The binder, an antibody Fv, covered a helix and a neighbouring strand on a bacterial protein containing the ligand-binding domain of the AsnC/Lrp transcription regulators.

Target sequence: MTKGYLLIKLVPGLEGEALSQIRATQGVVDVTLVFGQWDAIAVAEAKTLFELTKIVVGEIRGVQGVQDTTTLLEAEL

Starting design: VH: QVQLQESGPGLVKPSQTLSLTCSFSGFSSSTSLSVSGWIRQPSGKGLEWLAHIFFNDEKYYNPSLKSRLTISKDTSKNQVSLKITSVTAADTAVYFCAHISLSGSEGSYWGQGTLVTVSS VL: DIQMTQSTSSLSASVGDRVTITCRASQSIRSALNWYQQKPGKAVKLLIYYASSLQSGVPSRFSGSGSGTDYTLTISSLQQEDFATYFCQQQWDQPPTFGQGTKLEIK

Predicted starting complex, target first:
Amino acid sequence: MTKGYLLIKLVPGLEGEALSQIRATQGVVDVTLVFGQWDAIAVAEAKTLFELTKIVVGEIRGVQGVQDTTTLLEAEL
Amino acid sequence: QVQLQESGPGLVKPSQTLSLTCSFSGFSSSTSLSVSGWIRQPSGKGLEWLAHIFFNDEKYYNPSLKSRLTISKDTSKNQVSLKITSVTAADTAVYFCAHISLSGSEGSYWGQGTLVTVSS
Amino acid sequence: DIQMTQSTSSLSASVGDRVTITCRASQSIRSALNWYQQKPGKAVKLLIYYASSLQSGVPSRFSGSGSGTDYTLTISSLQQEDFATYFCQQQWDQPPTFGQGTKLEIK
Repeated sequence: MTKGYLLIKLVPGLEGEALSQIRATQGVVDVTLVFGQWDAIAVAEAKTLFELTKIVVGEIRGVQGVQDTTTLLEAEL
Repeated sequence: QVQLQESGPGLVKPSQTLSLTCSFSGFSSSTSLSVSGWIRQPSGKGLEWLAHIFFNDEKYYNPSLKSRLTISKDTSKNQVSLKITSVTAADTAVYFCAHISLSGSEGSYWGQGTLVTVSS
Repeated sequence: DIQMTQSTSSLSASVGDRVTITCRASQSIRSALNWYQQKPGKAVKLLIYYASSLQSGVPSRFSGSGSGTDYTLTISSLQQEDFATYFCQQQWDQPPTFGQGTKLEIK
């Protein structure tokens, strides 16, 4: 399994609906609101990075109320 | 400042193996959802994706060329390499390496390209 | 594979003109589309990502629009330095495929 941490910028006024859809997305295992430049952090898991790309690009970025995303991969020591 | 530089042989004879290396610098981390890869452009033609490699060593190849391609990386040297076996004149092109963001908001960067000519 | 088509291979325009370049995908790519600028001897430059988002450092005269299968790059007032070839590229599915390019020439 491959884990990604999605930093998400939300459109003001659409946060609740956007977060609900993000939480319901297959492969998203957690969503946490944060303060700062970004509005939320989602954790997504997939078998491959290609499949993780489909979650980010195909699903999350298309949710109404998601303004932008960037994805960090879990580092290994 | 992100920089990518291709290195290749310039001239290769038919049936030989073409080897290309991309050296890159200025990347702060390899933890982003991104790929390093190779694209080529024959003279006067469009761009053709060849292969790319993820941070975790997942590799994807153009299906029409897959049997002749090998992509690899050397993280300690910040290098990505491509080998193309059994070359013909159809492999004459400018070869670009690129670092492409798949999350959409990070920069995508290309090298300036290196010409490889396949000729007797 | 998702095929990307730029119906115009070459386009002539004058400095100051509004220029529109189009790109069509063989199936919906859900706005997962990038626009690149290519000049001879220089690295390819990302202009627009996710159909309409302007890459940092790119002049505001560049904009992108579209959804589904049909996408457009617009230059609102053409400048001398905009003389280049422009490519669209989808990143919805593997492999990431490119349009054949539109060369923008100055009259």

On the target, the helical surface ran from Leu49 to Arg61 and the strand from Thr69 to Leu73. Numbering is sequential along each chain, without antibody conventions. All structures, gains, losses and ties described here were computed rather than measured.

## Step 1: Leu102 and Tyr50

The starting design, as the current lead, received heavy-chain Leu102 to Asn and light-chain Tyr50 to Glu. The leucine had rested against target Thr53, the tyrosine against target Arg61. For this variant, predicted binding weakened. Its placement was uncertain, and although either lost packing surface could have mattered, neither substitution was tested alone.

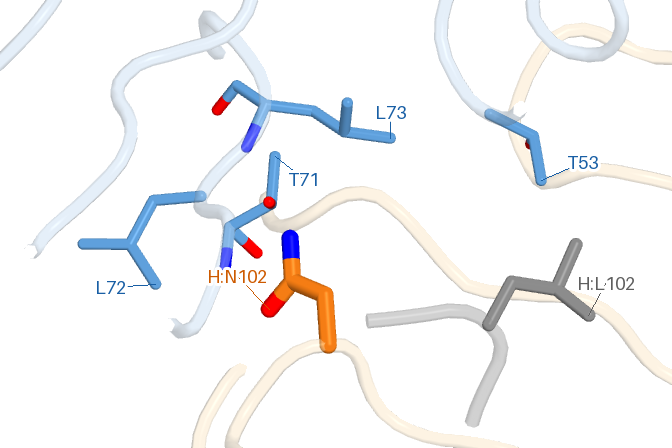
Heavy-chain Leu102 to Asn, overlaid on the earlier pose, with the old side chain gray, the new one orange, and target Thr53, Thr71, Leu72 and Leu73 blue. Here and below, any dashes link polar atoms that lie close in one sampled model; only those that persist from model to model count as bonds in the text.

## Step 2: Glu58 and Tyr50

Heavy-chain Glu58 to His was paired with light-chain Tyr50 to Trp, beside target Arg61. The glutamate had touched target Thr48 and Leu49 and hydrogen-bonded to the backbone of target Leu49 and Phe50. Introducing the pair was predicted to lower binding sharply. No reliable arrangement emerged, but histidine may have been unable to keep those bonds.

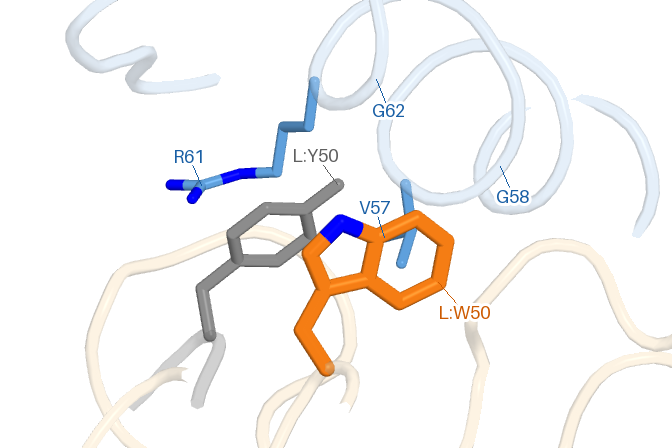
Light-chain Tyr50 to Trp, with target Val57, Gly58 and Arg61.

## Step 3: Phe54 and Ser105

Heavy-chain Phe54 to Leu replaced a ring lying against target Leu49, while heavy-chain Ser105 to His replaced a hydroxyl bonded to the backbone of target Thr69. The prediction placed this variant below the current lead. Its contacts could not be trusted, and either change might have been responsible.

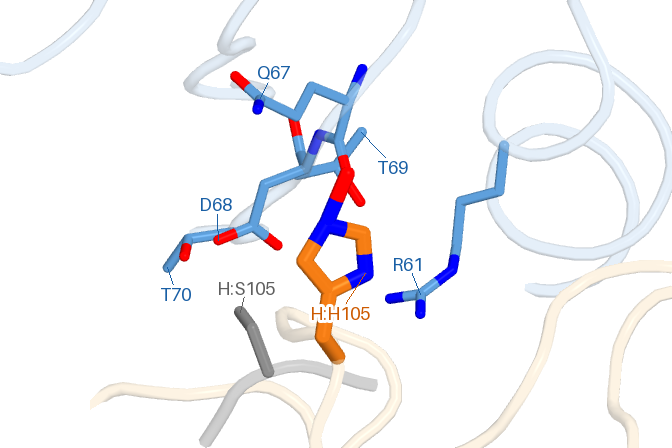
Heavy-chain Ser105 to His, with target Arg61, Thr69 and Thr70.

## Step 4: Phe54 and Tyr49

Heavy-chain Phe54 to Val, facing target Leu49, came with light-chain Tyr49 to Trp, at a framework position that had only grazed target Arg61 and Asp68. Modelled binding strength shrank. The pose was unresolved; valine may have been too short, or tryptophan too bulky.

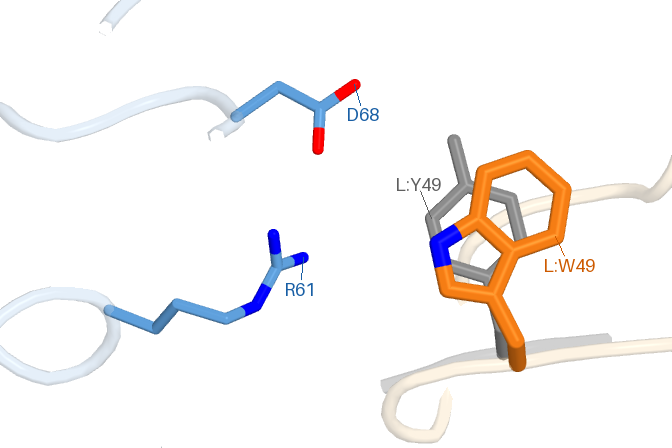
Light-chain Tyr49 to Trp, overlaid on the earlier pose, with target Arg61 and Asp68.

## Step 5: Tyr50 and Gln94

Light-chain Tyr50 to Ala and Gln94 to Ser shortened side chains that had met target Arg61 and Phe50, respectively. Together they lowered predicted binding. There was no dependable model of the complex, though reduced coverage at either end of the helix was a plausible cause.

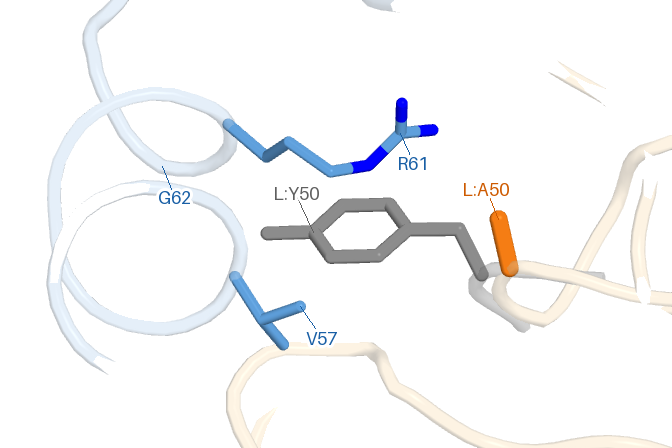
Light-chain Tyr50 to Ala, overlaid on the earlier pose, with target Val57 and Arg61.

## Step 6: Ser32 and Glu58

Heavy-chain Ser32 to Gly altered a residue that had brushed target Thr71, Leu72 and Leu73, and heavy-chain Glu58 to Ser removed the carboxylate bonded to the target helix. The calculation put the pair far below the current lead. With no settled pose, I could only infer that serine lacked the glutamate's reach and charge, or that glycine loosened its loop.

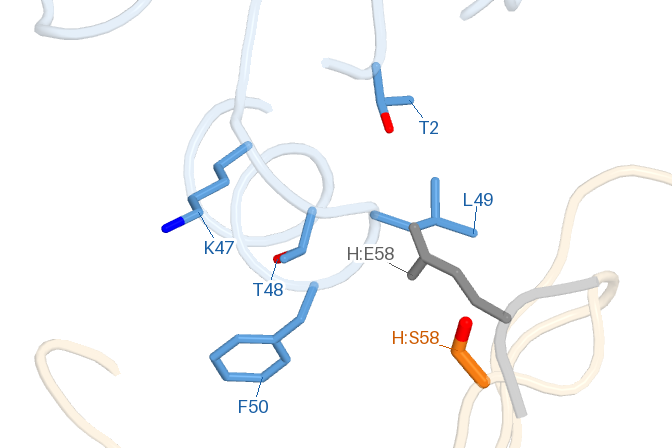
Heavy-chain Glu58 to Ser, with target Thr48, Leu49 and Phe50.

## Step 7: Ser32 and Asn56

Heavy-chain Ser32 to Tyr, beside the target strand, accompanied heavy-chain Asn56 to Leu, where the asparagine had contacted target Leu49. For this variant, expected binding strength fell. It could not be positioned reliably, so crowding by the tyrosine remained only a possibility.

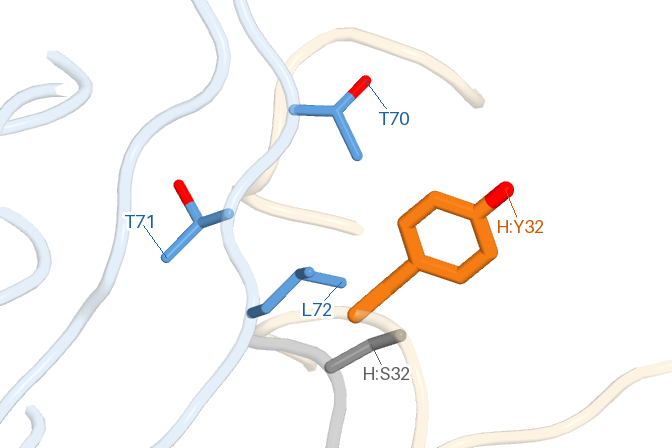
Heavy-chain Ser32 to Tyr, with target Thr70, Thr71 and Leu72.

## Step 8: Ser32 and Glu58 again

Heavy-chain Ser32 to Leu and Glu58 to Phe put hydrophobic groups where polar ones had skimmed the target strand and bonded to its helix. Introducing them greatly reduced predicted binding. The geometry was doubtful, but phenylalanine cannot replace a carboxylate's hydrogen bonds, which probably contributed.

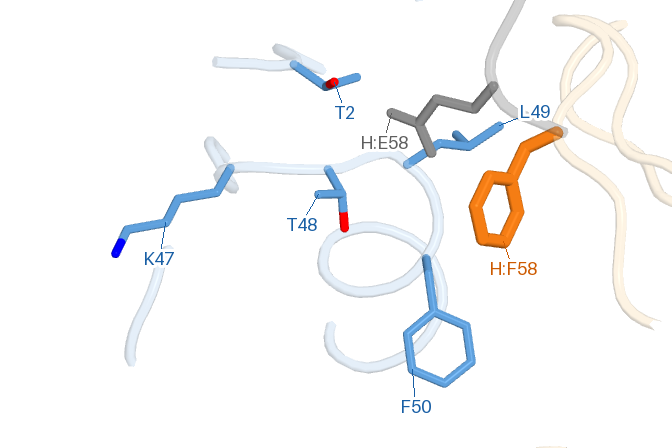
Heavy-chain Glu58 to Phe, with target Thr48, Leu49 and Phe50.

## Step 9: Glu58

Heavy-chain Glu58 to Val changed only the residue bonded to the backbone of target Leu49 and Phe50. The prediction ranked it below the current lead. Although no firm pose resulted, this isolated a cost of replacing the glutamate. Those target residues begin the helix, where free backbone NH groups welcome a negative acceptor, so the glutamate probably served as a cap that histidine, serine, phenylalanine and valine could not match.

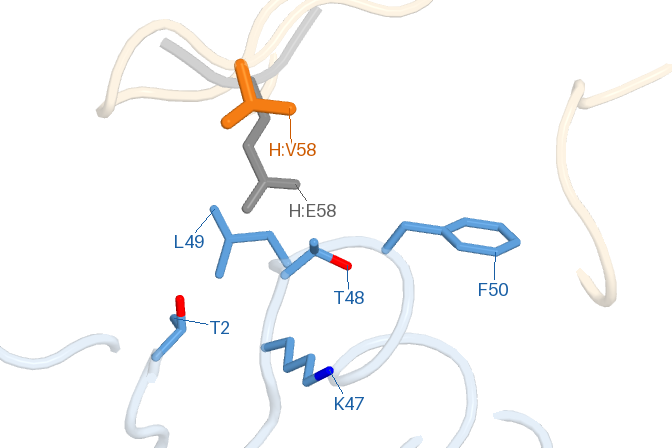
Heavy-chain Glu58 to Val, overlaid on the earlier pose, with target Thr48, Leu49 and Phe50.

## Step 10: Phe54

Heavy-chain Phe54 to Trp enlarged the ring against target Leu49. Computed binding strength declined. The new contacts were uncertain, but since the leucine and valine variants had also lost ground, albeit with partner substitutions, phenylalanine's size and shape seemed to suit this spot.

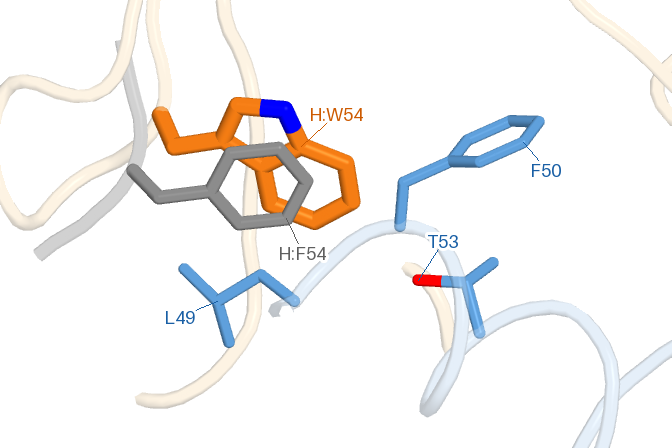
Heavy-chain Phe54 to Trp, with target Leu49, Phe50 and Thr53.

## Step 11: Ser32

Heavy-chain Ser32 to Gln lengthened a side chain in glancing contact with target Thr71 through Leu73. Introducing it left predicted binding about the same, and it was not kept. The glutamine merely brushed target Leu73, suggesting that it had little to grip. Elsewhere, light-chain Arg30 gained a hydrogen bond to the backbone of target Gly58, without evident benefit.

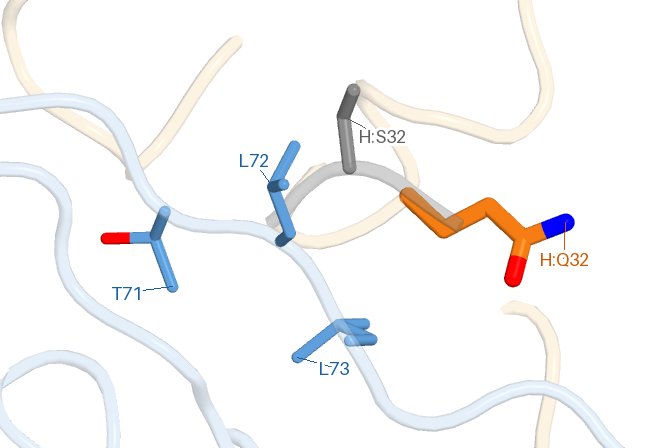
Heavy-chain Ser32 to Gln, with target Thr71, Leu72 and Leu73.

## Step 12: Ser103

Heavy-chain Ser103 to Asp changed a CDR-H3 residue that had lain against target Thr70 and Thr71 and bonded through its backbone to target Arg61. The calculation placed it far above the current lead, which it replaced.

The aspartate kept that bond and added hydrogen bonds to the backbone and side chain of target Thr71, while heavy-chain Ser105 lost its bond to target Thr69. A carboxylate can accept from a backbone NH and a threonine hydroxyl at once, which probably anchored the loop to the strand.

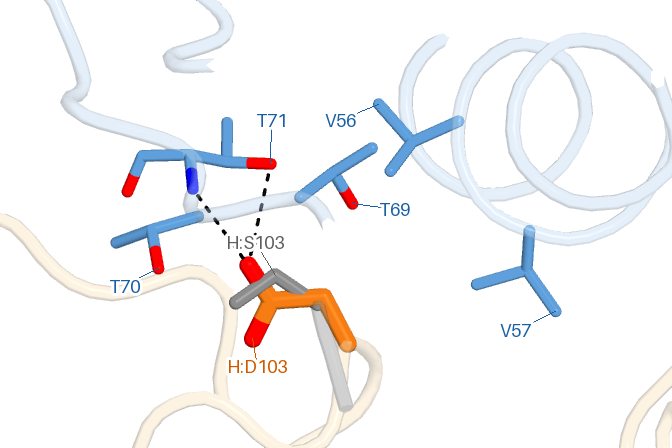
Heavy-chain Ser103 to Asp, with target Thr69, Thr70 and Thr71.

## Step 13: Trp92

Light-chain Trp92 to Leu removed a broad ring covering target Lys54 and Gly58. Predicted binding strength persisted, and the current lead stayed. Leucine scarcely reached either residue, but light-chain Arg30 now leaned on target Gly58, perhaps compensating. Light-chain Tyr50 also shifted its hydrogen bond from the backbone of target Val57 to that of target Arg61.

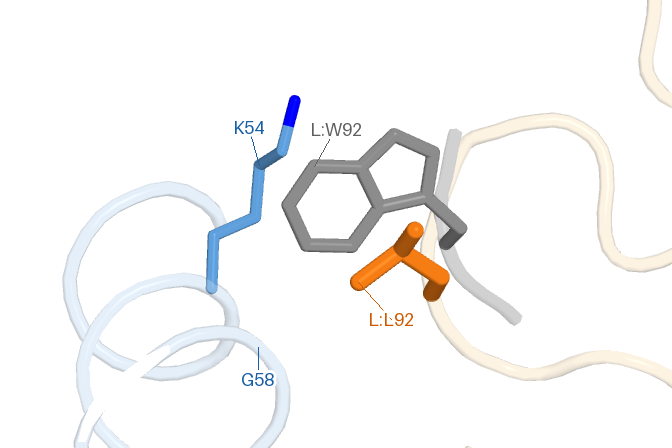
Light-chain Trp92 to Leu, with target Lys54 and Gly58.

## Step 14: Tyr50

Light-chain Tyr50 to Phe deleted a hydroxyl that, in the current lead, bonded to the backbone of target Val57 while the ring touched target Val57 and Arg61. The substitution left modelled binding essentially intact and was not carried forward. Phenylalanine preserved the packing without the bond, implying that the hydroxyl was dispensable.

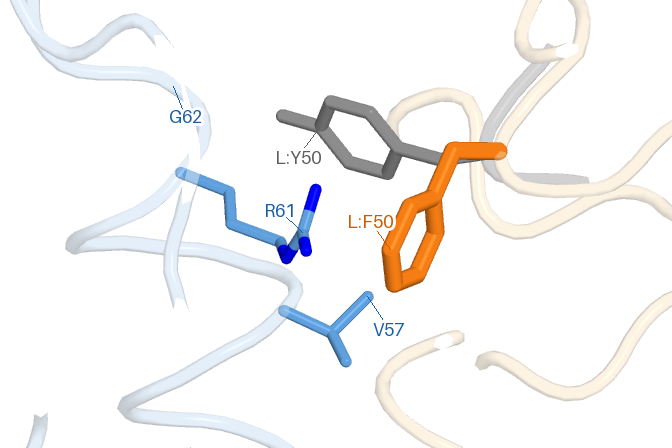
Light-chain Tyr50 to Phe, with target Val57 and Arg61.

## Step 15: Leu33

Heavy-chain Leu33 to Tyr changed a CDR-H1 residue seated between helix and strand, against target Thr53, Val56 and Thr71. The prediction put it far below the current lead.

Tyrosine contacted target Leu49, Thr53, Thr71 and Leu73 and hydrogen-bonded to the backbone and side chain of target Thr53, while heavy-chain Phe55 lost touch with target Leu49. These contacts did not explain so large a drop. Possibly the bigger, more polar side chain fitted only with strain.

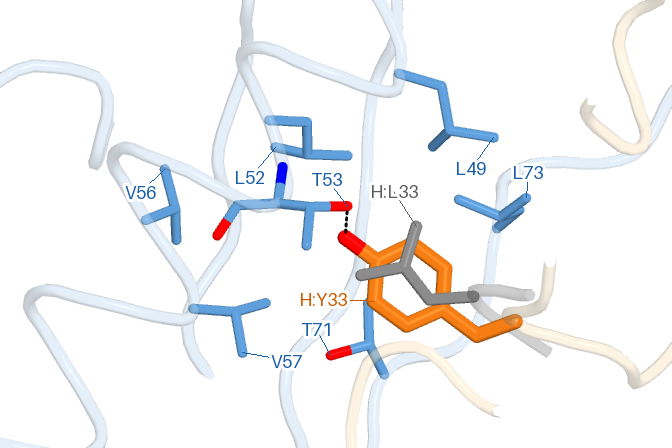
Heavy-chain Leu33 to Tyr, with target Leu49, Thr53, Val56, Thr71 and Leu73.

## Step 16: Asn56

Heavy-chain Asn56 to Tyr put a ring where a small amide had met target Leu49. For this variant, predicted binding strength decreased. The tyrosine touched target Leu49 and Leu73 and bonded to the backbone of target Glu74, but heavy-chain Phe55 again lost target Leu49. The new ring may have displaced a better-placed neighbour.

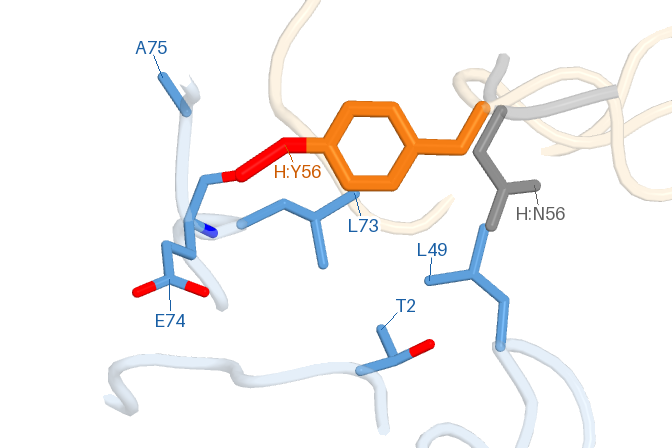
Heavy-chain Asn56 to Tyr, with target Leu49, Leu73 and Glu74.

## Step 17: Pro96

Light-chain Pro96 to Phe changed a CDR-L3 residue with no consistent target contact. Introducing it raised predicted binding, and the variant became the current lead. The new ring reached target Phe50, probably burying more hydrophobic surface.

The heavy chain also adjusted: its Ser30 backbone bonded to target Thr70, and its Thr31 and Ser32 to the backbone of target Thr71. Heavy-chain Leu33 lost target Val56, and heavy-chain Phe55 lost target Leu49 and Leu73, so the gain may not have been purely local.

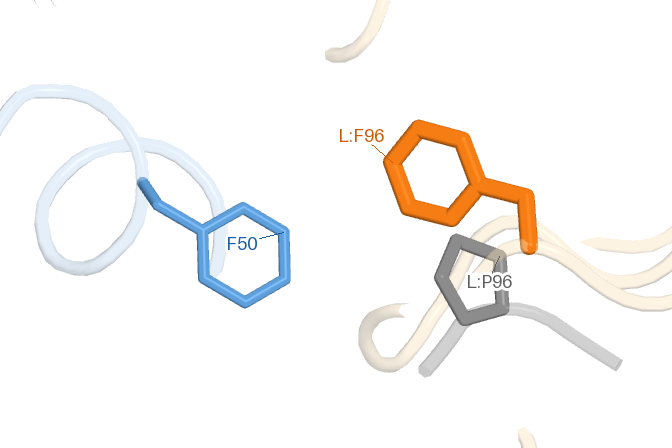
Light-chain Pro96 to Phe, with target Phe50.

## Step 18: Ser31 and Gln91

Light-chain Ser31 to Lys and Gln91 to Leu replaced residues that had no lasting contact with the target. The calculation ranked the pair above the current lead, and both were kept. Neither new side chain steadily engaged the target, but heavy-chain Phe55 regained target Leu49 and Leu73. The effect was perhaps indirect, through loop packing, and could not be assigned to either substitution.

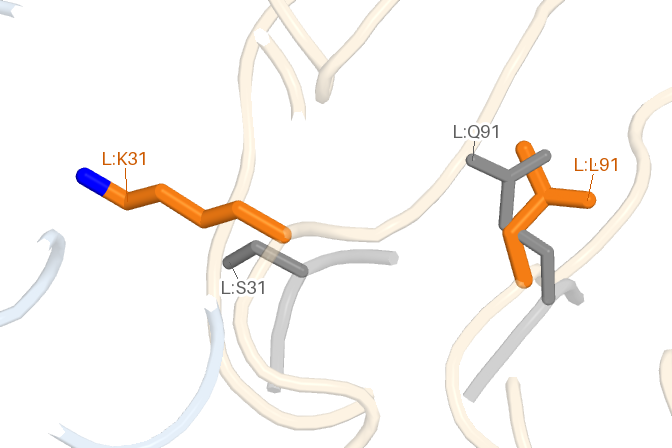
Light-chain Ser31 to Lys and Gln91 to Leu, with no target residue near enough to draw.

## The best design

The best design combined heavy-chain Ser103 to Asp with light-chain Pro96 to Phe, Ser31 to Lys and Gln91 to Leu. Its predicted binding was far better than the start's, and its interface was modelled with confidence.

Its sequence: VH: QVQLQESGPGLVKPSQTLSLTCSFSGFSSSTSLSVSGWIRQPSGKGLEWLAHIFFNDEKYYNPSLKSRLTISKDTSKNQVSLKITSVTAADTAVYFCAHISLDGSEGSYWGQGTLVTVSS VL: DIQMTQSTSSLSASVGDRVTITCRASQSIRKALNWYQQKPGKAVKLLIYYASSLQSGVPSRFSGSGSGTDYTLTISSLQQEDFATYFCQQLWDQPFTFGQGTKLEIK

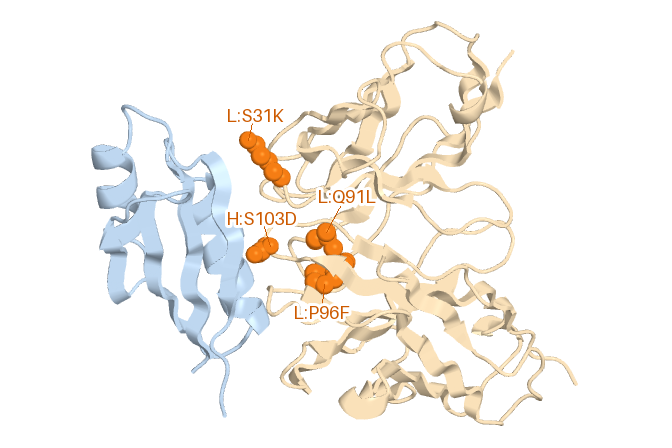
The whole final complex, with the target pale blue, the binder pale orange and side chains differing from the start as orange spheres.

## What this target wants

The predictions favored acidic side chains facing the target backbone: heavy-chain Glu58 at the start of the helix, and heavy-chain Asp103 at target Thr71. They also favored a compact hydrophobic residue, heavy-chain Leu33, between helix and strand. Phenylalanines at heavy-chain 54 and 55 and light-chain 96 covered the patch formed by target Leu49, Phe50 and Leu73, with the small heavy-chain Asn56 alongside. Against target Arg61, either tyrosine or phenylalanine served at light-chain 50, while light-chain 92 tolerated leucine and heavy-chain 32 glutamine.

The predictions argued against removing the carboxylate at heavy-chain 58 or putting larger aromatics at heavy-chain 33, 54 or 56, even where these offered extra hydrogen bonds.